# A nanobody against a bacterial acyltransferase

A tryptophan on a β-strand, with a tyrosine on a neighbouring strand, gave this site on a bacterial acyltransferase its aromatic character. Structures and binding outcomes here were all computed, and none was tested at the bench.

Target sequence: MQTPQSEILPYQISFPGLPLAVYRELAAHLRQVEGVEPYLIPQQSREFDYNQSQIEGLWIQFGENADSTCRQRVDQILAYYRNRYCSG

Starting nanobody: QVQLVESGGGLVQAGGSLRLSCAASGSTLRLFKAGWYRQAPGKQRELVATITSSGSTNYADSVKGRFTISRDNAKNTVYLQMNSLKPEDTAVYYCRHLLRDGYILFDYWGQGTQVTVSS

Folding the sequences together gives this model.
């Protein structure tokens, strides 16, 4: 049984050039973690850099019931996608 | 076509007060989160205050107790009440709205309003 924790601060991340389909997959994976609410942030149109991604990034919100392990689980998922789709 | 229109900036003496307003037009989407940010010349933009759809607020340490963020849902407007102003509060103040549509957040920024606090 997990005890309630102080709300974990939300944050925004970006994977430059990541395709929309992969962003949707990543968001779906993150959403399976209890207490984690990912949102897609679309690119703004003024300096449209299309072709590869229509997504600026992800906003990762943690719910009131998120525990101390939620951030670790999120980091593991992000590391998988970063390693698979990004160099460095 | 969403536009954020900031108003209420200007010149004020130290110890004075200003109230900034940020009105959103062109959308009926729900407010997820709004905030005020500021940028002084030669410095990075910094968070000043945020308010969520539930009314939870958060403030930078440098403004706690002096600034208050609030919102008026009927007018789609977010406010920053700035009291006990100091010269170091001098900056361009920007509002930001995150508007929610399902699993998507649309991220909008205002054009900025100058606040100048003279000693």
């Amino acid at each position: 049984m997990q005890t309630p924790q102080s709300e974990i601060l939300p944050y925004q991340i970006s994977f430059p050039g990541l395709p929309l389909a992969v962003y949707r997959e990543l968001a779906a994976h993150l959403r399976q973690v209890e207490g984690v609410e990912p949102y897609l942030i679309p690119q703004q149109s003024r300096e449209f850099d299309y072709n590869q991604s229509q997504i600026e990034g992800l906003w990762i919100q943690f719910g009131e019931n998120a525990d101390s392990t939620c951030r670790q689980r999120v980091d593991q998922i992000l590391a998988y996608y970063r390693n698979r789709y990004c160099s460095g | 076509q969403v536009q954020l229109v900031e108003s209420g900036g200007g010149l004020v003496q130290a110890g004075g007060s200003l109230r900034l307003s940020c009105a959103a037009s062109g959308s009926t989407l729900r407010l997820f989160k709004a905030g005020w940010y500021r940028q002084a010349p030669g410095k990075q933009r910094e968070l000043v205050a945020t308010i969520t759809s539930s009314g939870s607020t958060n403030y930078a340490d440098s403004v706690k107790g002096r600034f208050t963020i609030s919102r008026d849902n009927a007018k789609n407007t977010v406010y920053l009440q700035m009291n006990s102003l100091k010269p170091e509060d001098t900056a361009v103040y920007y509002c930001r709205h995150l508007l929610r549509d399902g699993y998507i957040l649309f991220d909008y920024w205002g054009q900025g309003t100058q606040v100048t606090v003279s000693s």

Numbering runs sequentially along each chain, without an antibody scheme. The nanobody's CDR1 (positions 32 and 33) and CDR3 (96 to 107) met the target around its Trp59 and Tyr39. Each step altered the parent sequence, meaning the best design so far. Substituted residues always belong to the nanobody.

## p.Arg100Tyr

Arg100 lay against the target's Tyr39. With tyrosine in its place, predicted binding was far weaker. No reliable pose emerged, so one can only infer that a rigid ring suited this spot less than a flexible chain.

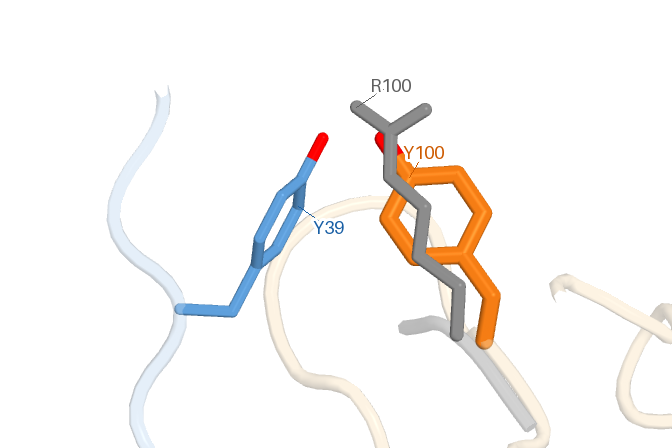
Close-up of p.Arg100Tyr overlaid on the parent's pose near Tyr39, with the old side chain gray, the new one orange and target residues blue. Each close-up shows one of several predicted models, with close polar atoms joined by dashes; the text counts only contacts that most of the models share.

## p.Lys33Trp/p.Leu105Thr

Lys33 touched the target's Trp59. Leu105 contacted both Tyr39 and Trp59, while its backbone hydrogen-bonded to that of the target's Leu40. The pair brought a large predicted loss. The nanobody could not be placed with confidence, and either added bulk at 33 or a small polar residue at 105 could have been responsible.

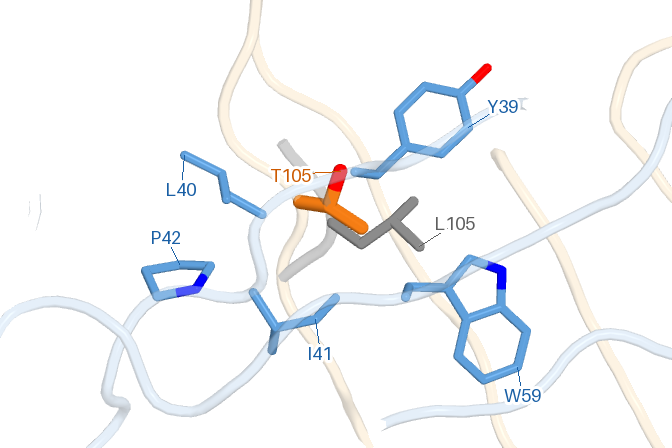
p.Leu105Thr beside the target's Tyr39, Leu40 and Trp59.

## p.Phe32Tyr/p.Arg96Tyr

Phe32 nestled against the target's Tyr39, Trp59 and Gln61, and Arg96 hydrogen-bonded to its Gln12. Putting tyrosine at both positions ranked far worse. With the binding mode uncertain, a poorly accommodated hydroxyl at 32 could not be distinguished from loss of the arginine.

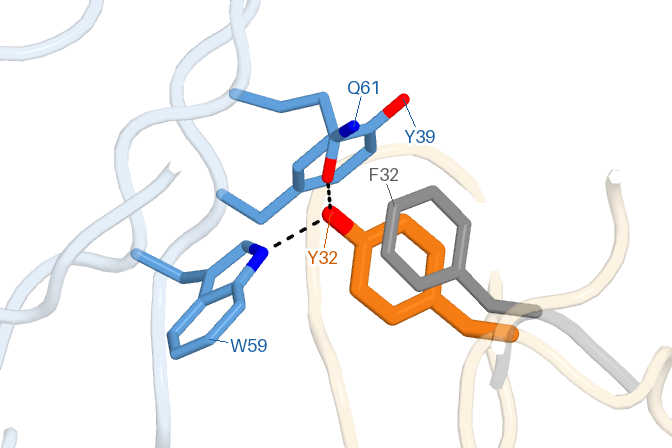
p.Phe32Tyr with the target's Tyr39, Trp59 and Gln61.

## p.Leu105Trp

Here only Leu105, the aliphatic partner of the target's Tyr39 and Trp59, was changed. Tryptophan was predicted to be severely damaging. No dependable complex resulted, perhaps because the indole was too large for the space by those rings.

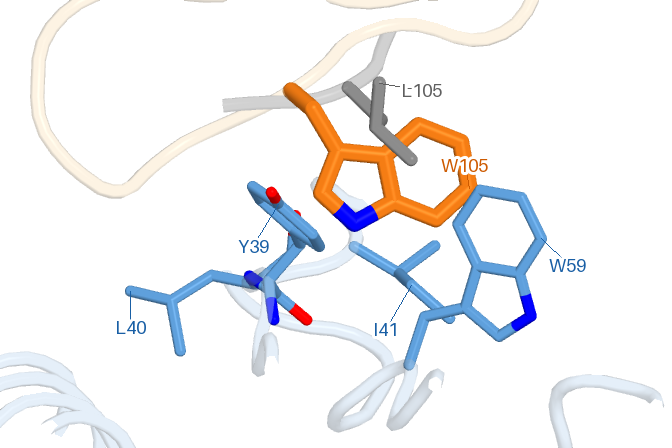
p.Leu105Trp among the target's Tyr39, Leu40, Ile41 and Trp59.

## p.Phe106Met

Phe106 rested on the target's Pro42. The methionine variant ranked worse, although Met106 still reached the proline. Aromatic rings stack well on proline, which a flexible thioether may have imitated poorly.

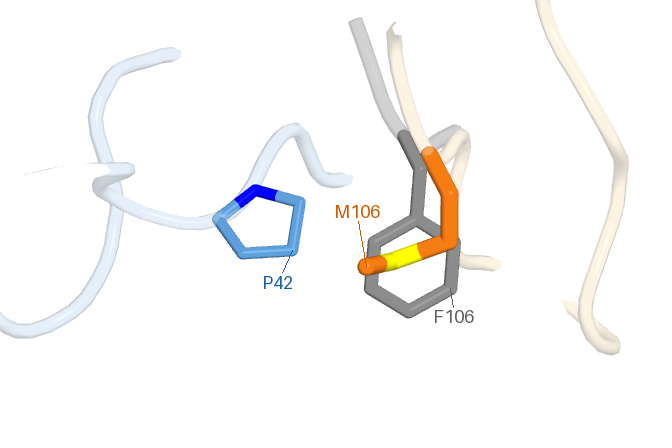
p.Phe106Met next to the target's Pro42.

## p.Lys33Tyr/p.Tyr103Arg

Lys33 leaned on the target's Trp59. Tyr103 lay along the target's helical Arg31 and bonded to Leu40 through the backbone. Together the substitutions gave a predicted gain, and this became the parent sequence.

Both positions kept their partners, and Tyr33 plausibly offered Trp59 a broader surface. The gain came despite like charges meeting: Arg103 sat near the target's Arg31, and the nanobody's Asp107 now approached the target's Glu56. This step alone could not apportion credit.

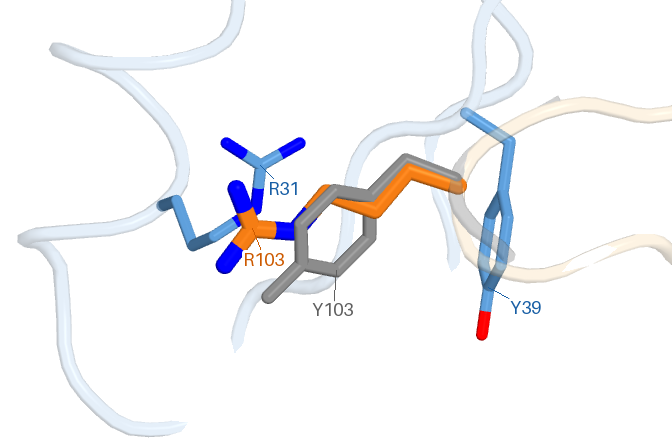
p.Tyr103Arg near the target's Arg31 and Tyr39.

## p.Arg103Lys/p.Leu105Ala

Arg103 flanked the target's Arg31, and Leu105 covered Tyr39 and Trp59. Predicted binding fell sharply with lysine and alanine. Lys103 kept the arginine's contacts, and the nanobody's Arg100 gained a hydrogen bond to Tyr39, but Ala105 retained only its backbone link to Leu40. Lost packing was a plausible cause, though it was not isolated.

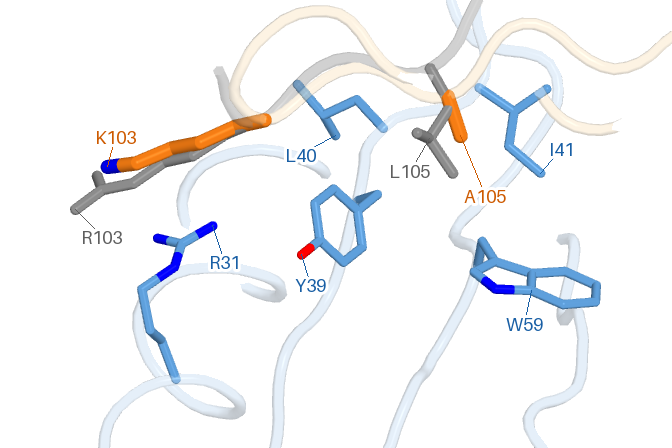
p.Arg103Lys/p.Leu105Ala with the target's Arg31, Tyr39, Leu40 and Trp59.

## p.Arg100Ala/p.Leu105Ile

Arg100 and Leu105 shared the target's Tyr39, with the leucine also touching Trp59. This combination ranked far below the parent sequence. Ala100 made no lasting contact, whereas Ile105 kept the leucine's partners and added the target's Ile41. Either the shortened chain or the altered branching might have mattered.

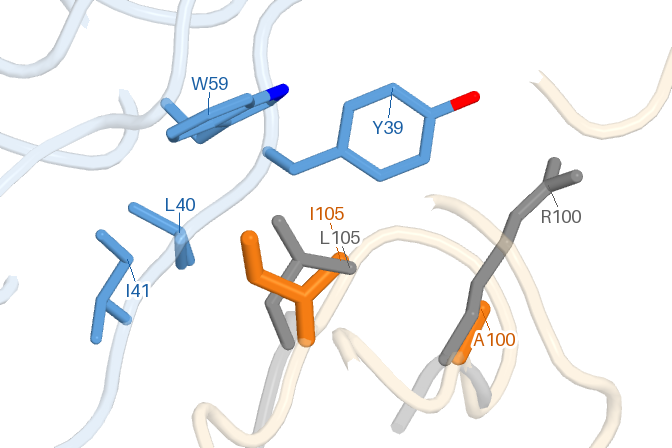
p.Arg100Ala/p.Leu105Ile around the target's Tyr39, Ile41 and Trp59.

## p.Arg103Tyr

Arg103, close to the target's positively charged Arg31, was returned to tyrosine. The ranking hardly moved, and the parent sequence stayed. Tyr103 kept the packing and backbone bond, while both like-charge encounters disappeared. Because this variant differed from the starting nanobody only by Tyr33, it pointed to p.Lys33Tyr as the source of the earlier gain.

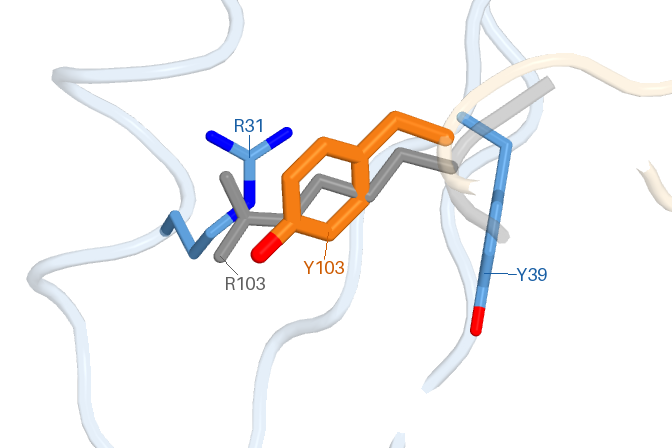
p.Arg103Tyr beside the target's Arg31 and Tyr39.

## p.Leu105Gly

Glycine removed the side chain with which Leu105 touched the target's Tyr39 and Trp59. The result was a predicted loss. The backbone bond to Leu40 survived and the nanobody's Asp107 no longer neighboured Glu56, but apparently neither made up for the missing packing. The contacts did not explain why this loss was milder than that of the alanine-containing pair.

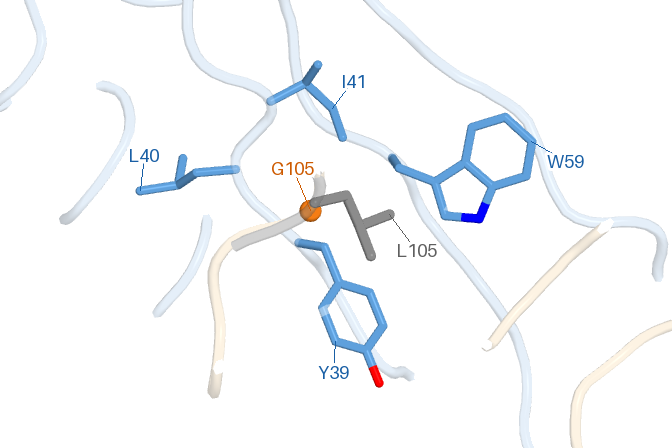
p.Leu105Gly with the target's Tyr39, Leu40, Ile41 and Trp59.

## p.Tyr33Met/p.Leu105Trp

Tyr33 and Leu105 both contacted the target's Trp59, and the leucine also met Tyr39. With methionine and tryptophan, predicted binding was much weaker and the pose became unreliable. Trp105 had done the same by itself, so little could be learned about Met33.

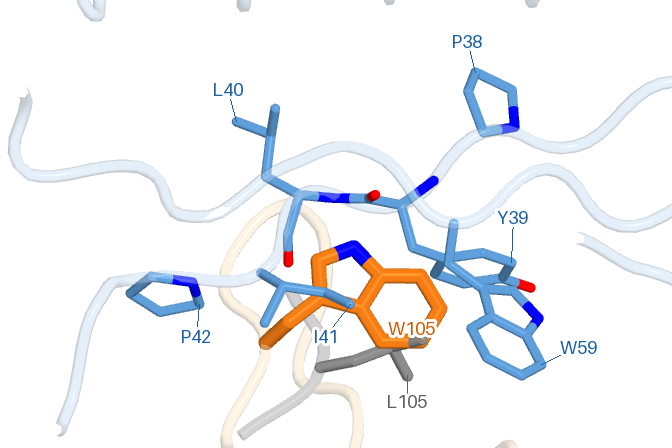
p.Leu105Trp overlaid on the parent's pose, near the target's Tyr39, Leu40 and Trp59.

## p.Phe32Tyr/p.Leu105Trp

Phe32 and Leu105 each lay against the target's Tyr39 and Trp59, with Phe32 extending to Gln61. Enlarging both was predicted to be highly damaging. No convincing placement was found, and the likely crowding by Trp105 masked any effect of Tyr32.

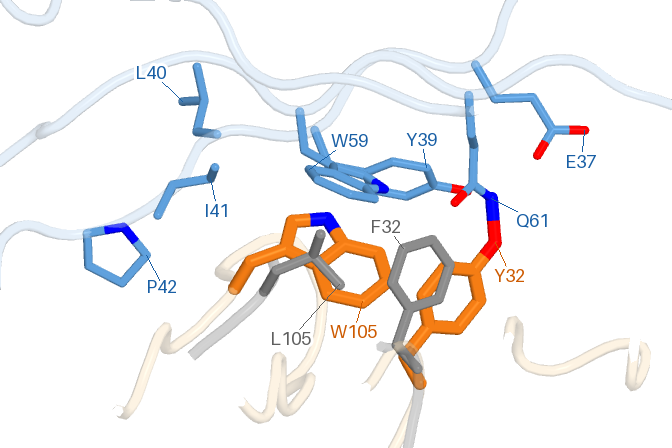
p.Phe32Tyr/p.Leu105Trp among the target's Tyr39, Trp59 and Gln61.

## p.Arg100Glu

Glutamate reversed the charge of Arg100, which rested on the target's Tyr39. The change was predicted to be tolerated, without displacing the parent sequence. Glu100 still lay on the ring, suggesting that a flexible stretch of methylene groups mattered more than the charge at its tip.

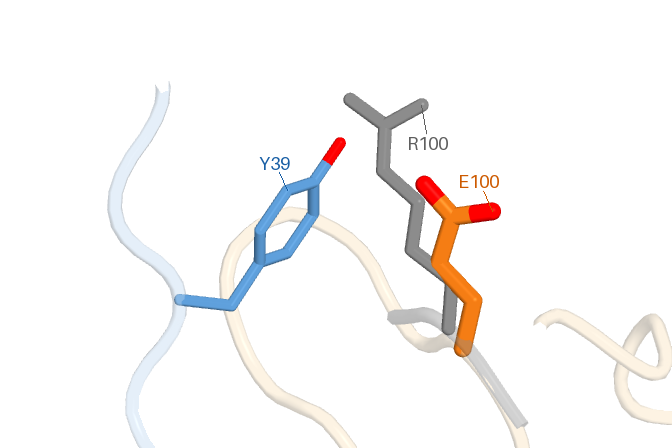
p.Arg100Glu against the target's Tyr39.

## p.Arg100Lys/p.Phe106His

Arg100 contacted the target's Tyr39, and Phe106 its Pro42. The lysine and histidine variant ranked about level with the parent sequence and was not kept. Lys100 maintained the packing, as expected of another flexible chain. His106 only grazed Pro42, so close contact there did not by itself explain the rankings, although a flat ring may have helped.

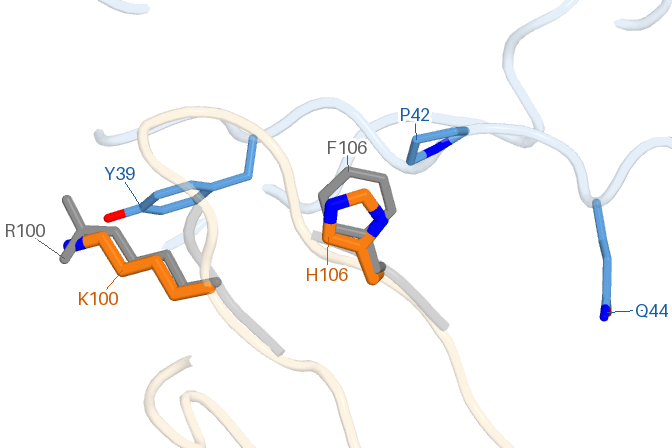
p.Arg100Lys/p.Phe106His with the target's Tyr39, Pro42 and Gln44.

## p.Arg103Ala/p.Phe106Asp

Arg103 ran alongside the target's Arg31, while Phe106 covered Pro42. Predicted binding was weaker with alanine and aspartate. Ala103 held only the backbone bond and Asp106 scarcely reached the proline, though the nanobody's Asp107 picked up contact with the target's Ile41. Reduced packing at either position could have caused the loss.

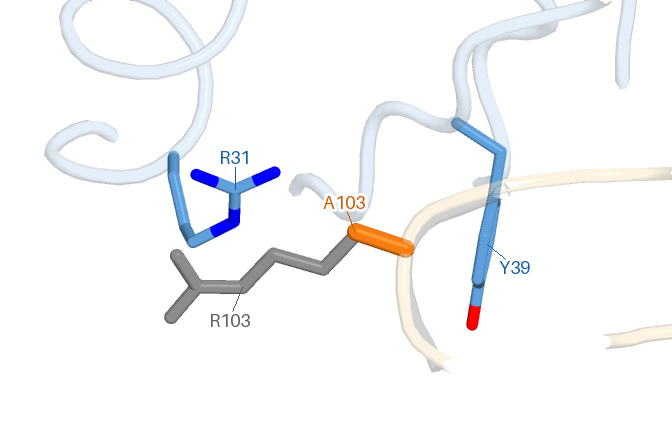
p.Arg103Ala near the target's Arg31 and Tyr39.

## p.Arg103Glu

Arg103 faced a like charge in the target's Arg31, and glutamate supplied the opposite one. Predicted binding was essentially unchanged, so the parent sequence remained. Glu103 did form a salt bridge with Arg31 and kept the backbone bond to Leu40. Such a bridge may earn little when both charges must shed water to form it.

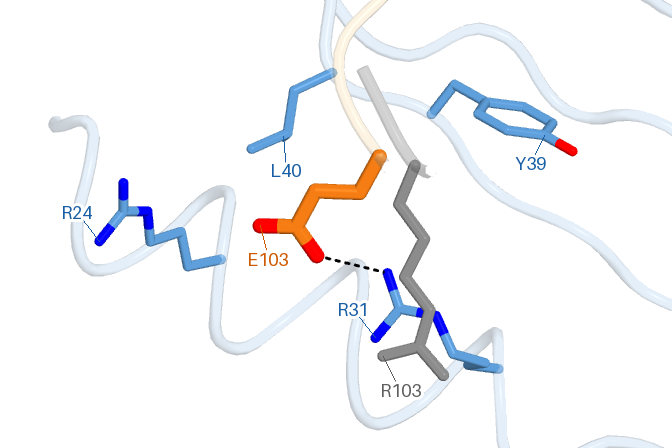
p.Arg103Glu with the target's Arg24, Arg31 and Leu40.

## p.Leu105Ile

Leu105, set against the target's Tyr39 and Trp59, was exchanged for its isomer alone. A large predicted loss followed. Ile105 kept those contacts and the backbone bond and added Ile41, but the nanobody's Phe32 lost touch with Trp59. Branching nearer the backbone may have disturbed the aromatic cluster. This substitution was enough to account for the earlier loss alongside Ala100.

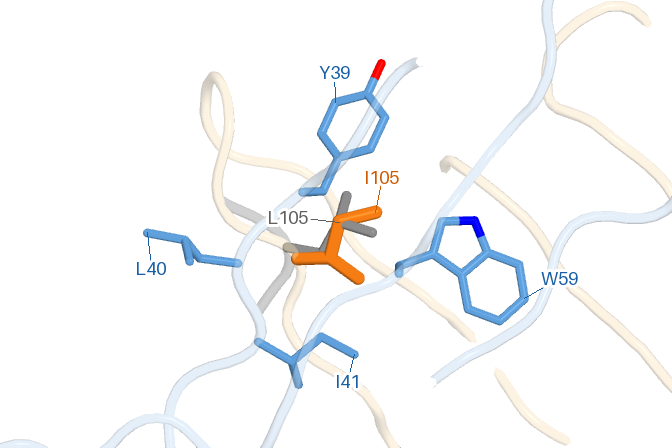
p.Leu105Ile among the target's Tyr39, Ile41 and Trp59.

## p.Asp107Ser

Asp107 sat near the target's Glu56, bringing negative charges together. Serine was predicted to be advantageous and was carried forward. Ser107 only brushed the target's Ile41, Gln44 and Glu56, while the nanobody's Tyr108 gained packing and a hydrogen bond with Gln44. Relief of repulsion and this new contact probably both contributed.

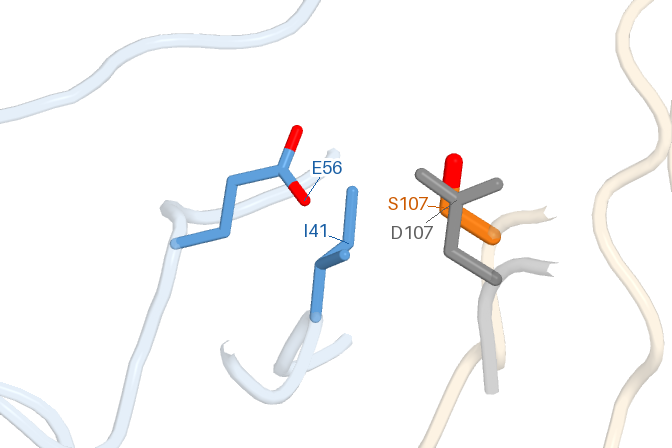
p.Asp107Ser beside the target's Ile41 and Glu56.

## The resulting design and what the target wants

The best design carried p.Lys33Tyr/p.Tyr103Arg/p.Asp107Ser and ranked better than the start, with a moderately confident predicted interface. In that model, the nanobody's Arg96 also formed a salt bridge with the target's Glu56, and its CDR2 residue Asn58 touched the target's Leu9.

Final sequence: QVQLVESGGGLVQAGGSLRLSCAASGSTLRLFYAGWYRQAPGKQRELVATITSSGSTNYADSVKGRFTISRDNAKNTVYLQMNSLKPEDTAVYYCRHLLRDGRILFSYWGQGTQVTVSS

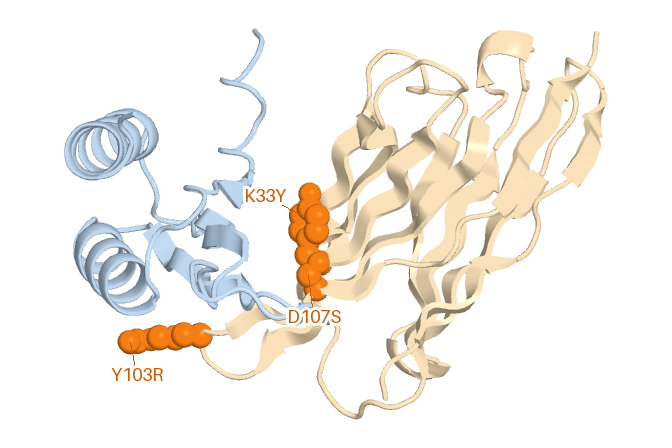
The whole final complex, with the target pale blue, the nanobody pale orange and side chains that differ from the start as orange spheres.

The predictions favored a closely fitted hydrophobic cluster on the target's Tyr39 and Trp59, with CDR3 bonded backbone to backbone with Leu40 through positions 103 and 105. Nanobody position 105 wanted leucine, since larger, smaller and differently branched replacements all appeared only in variants that ranked worse. Tyrosine was preferred to lysine at 33. Phe32 and Arg96 were sensible to keep, though neither was tested alone.

Around that core, the predictions favored a long, flexible side chain of either charge at 100, and disfavored tyrosine there. Position 103 accepted tyrosine, arginine or glutamate about equally. At 106, phenylalanine outranked methionine against the target's Pro42, and histidine was tolerated alongside Lys100. At 107, small, neutral serine was favored, and an acid beside the target's Glu56 appeared best avoided.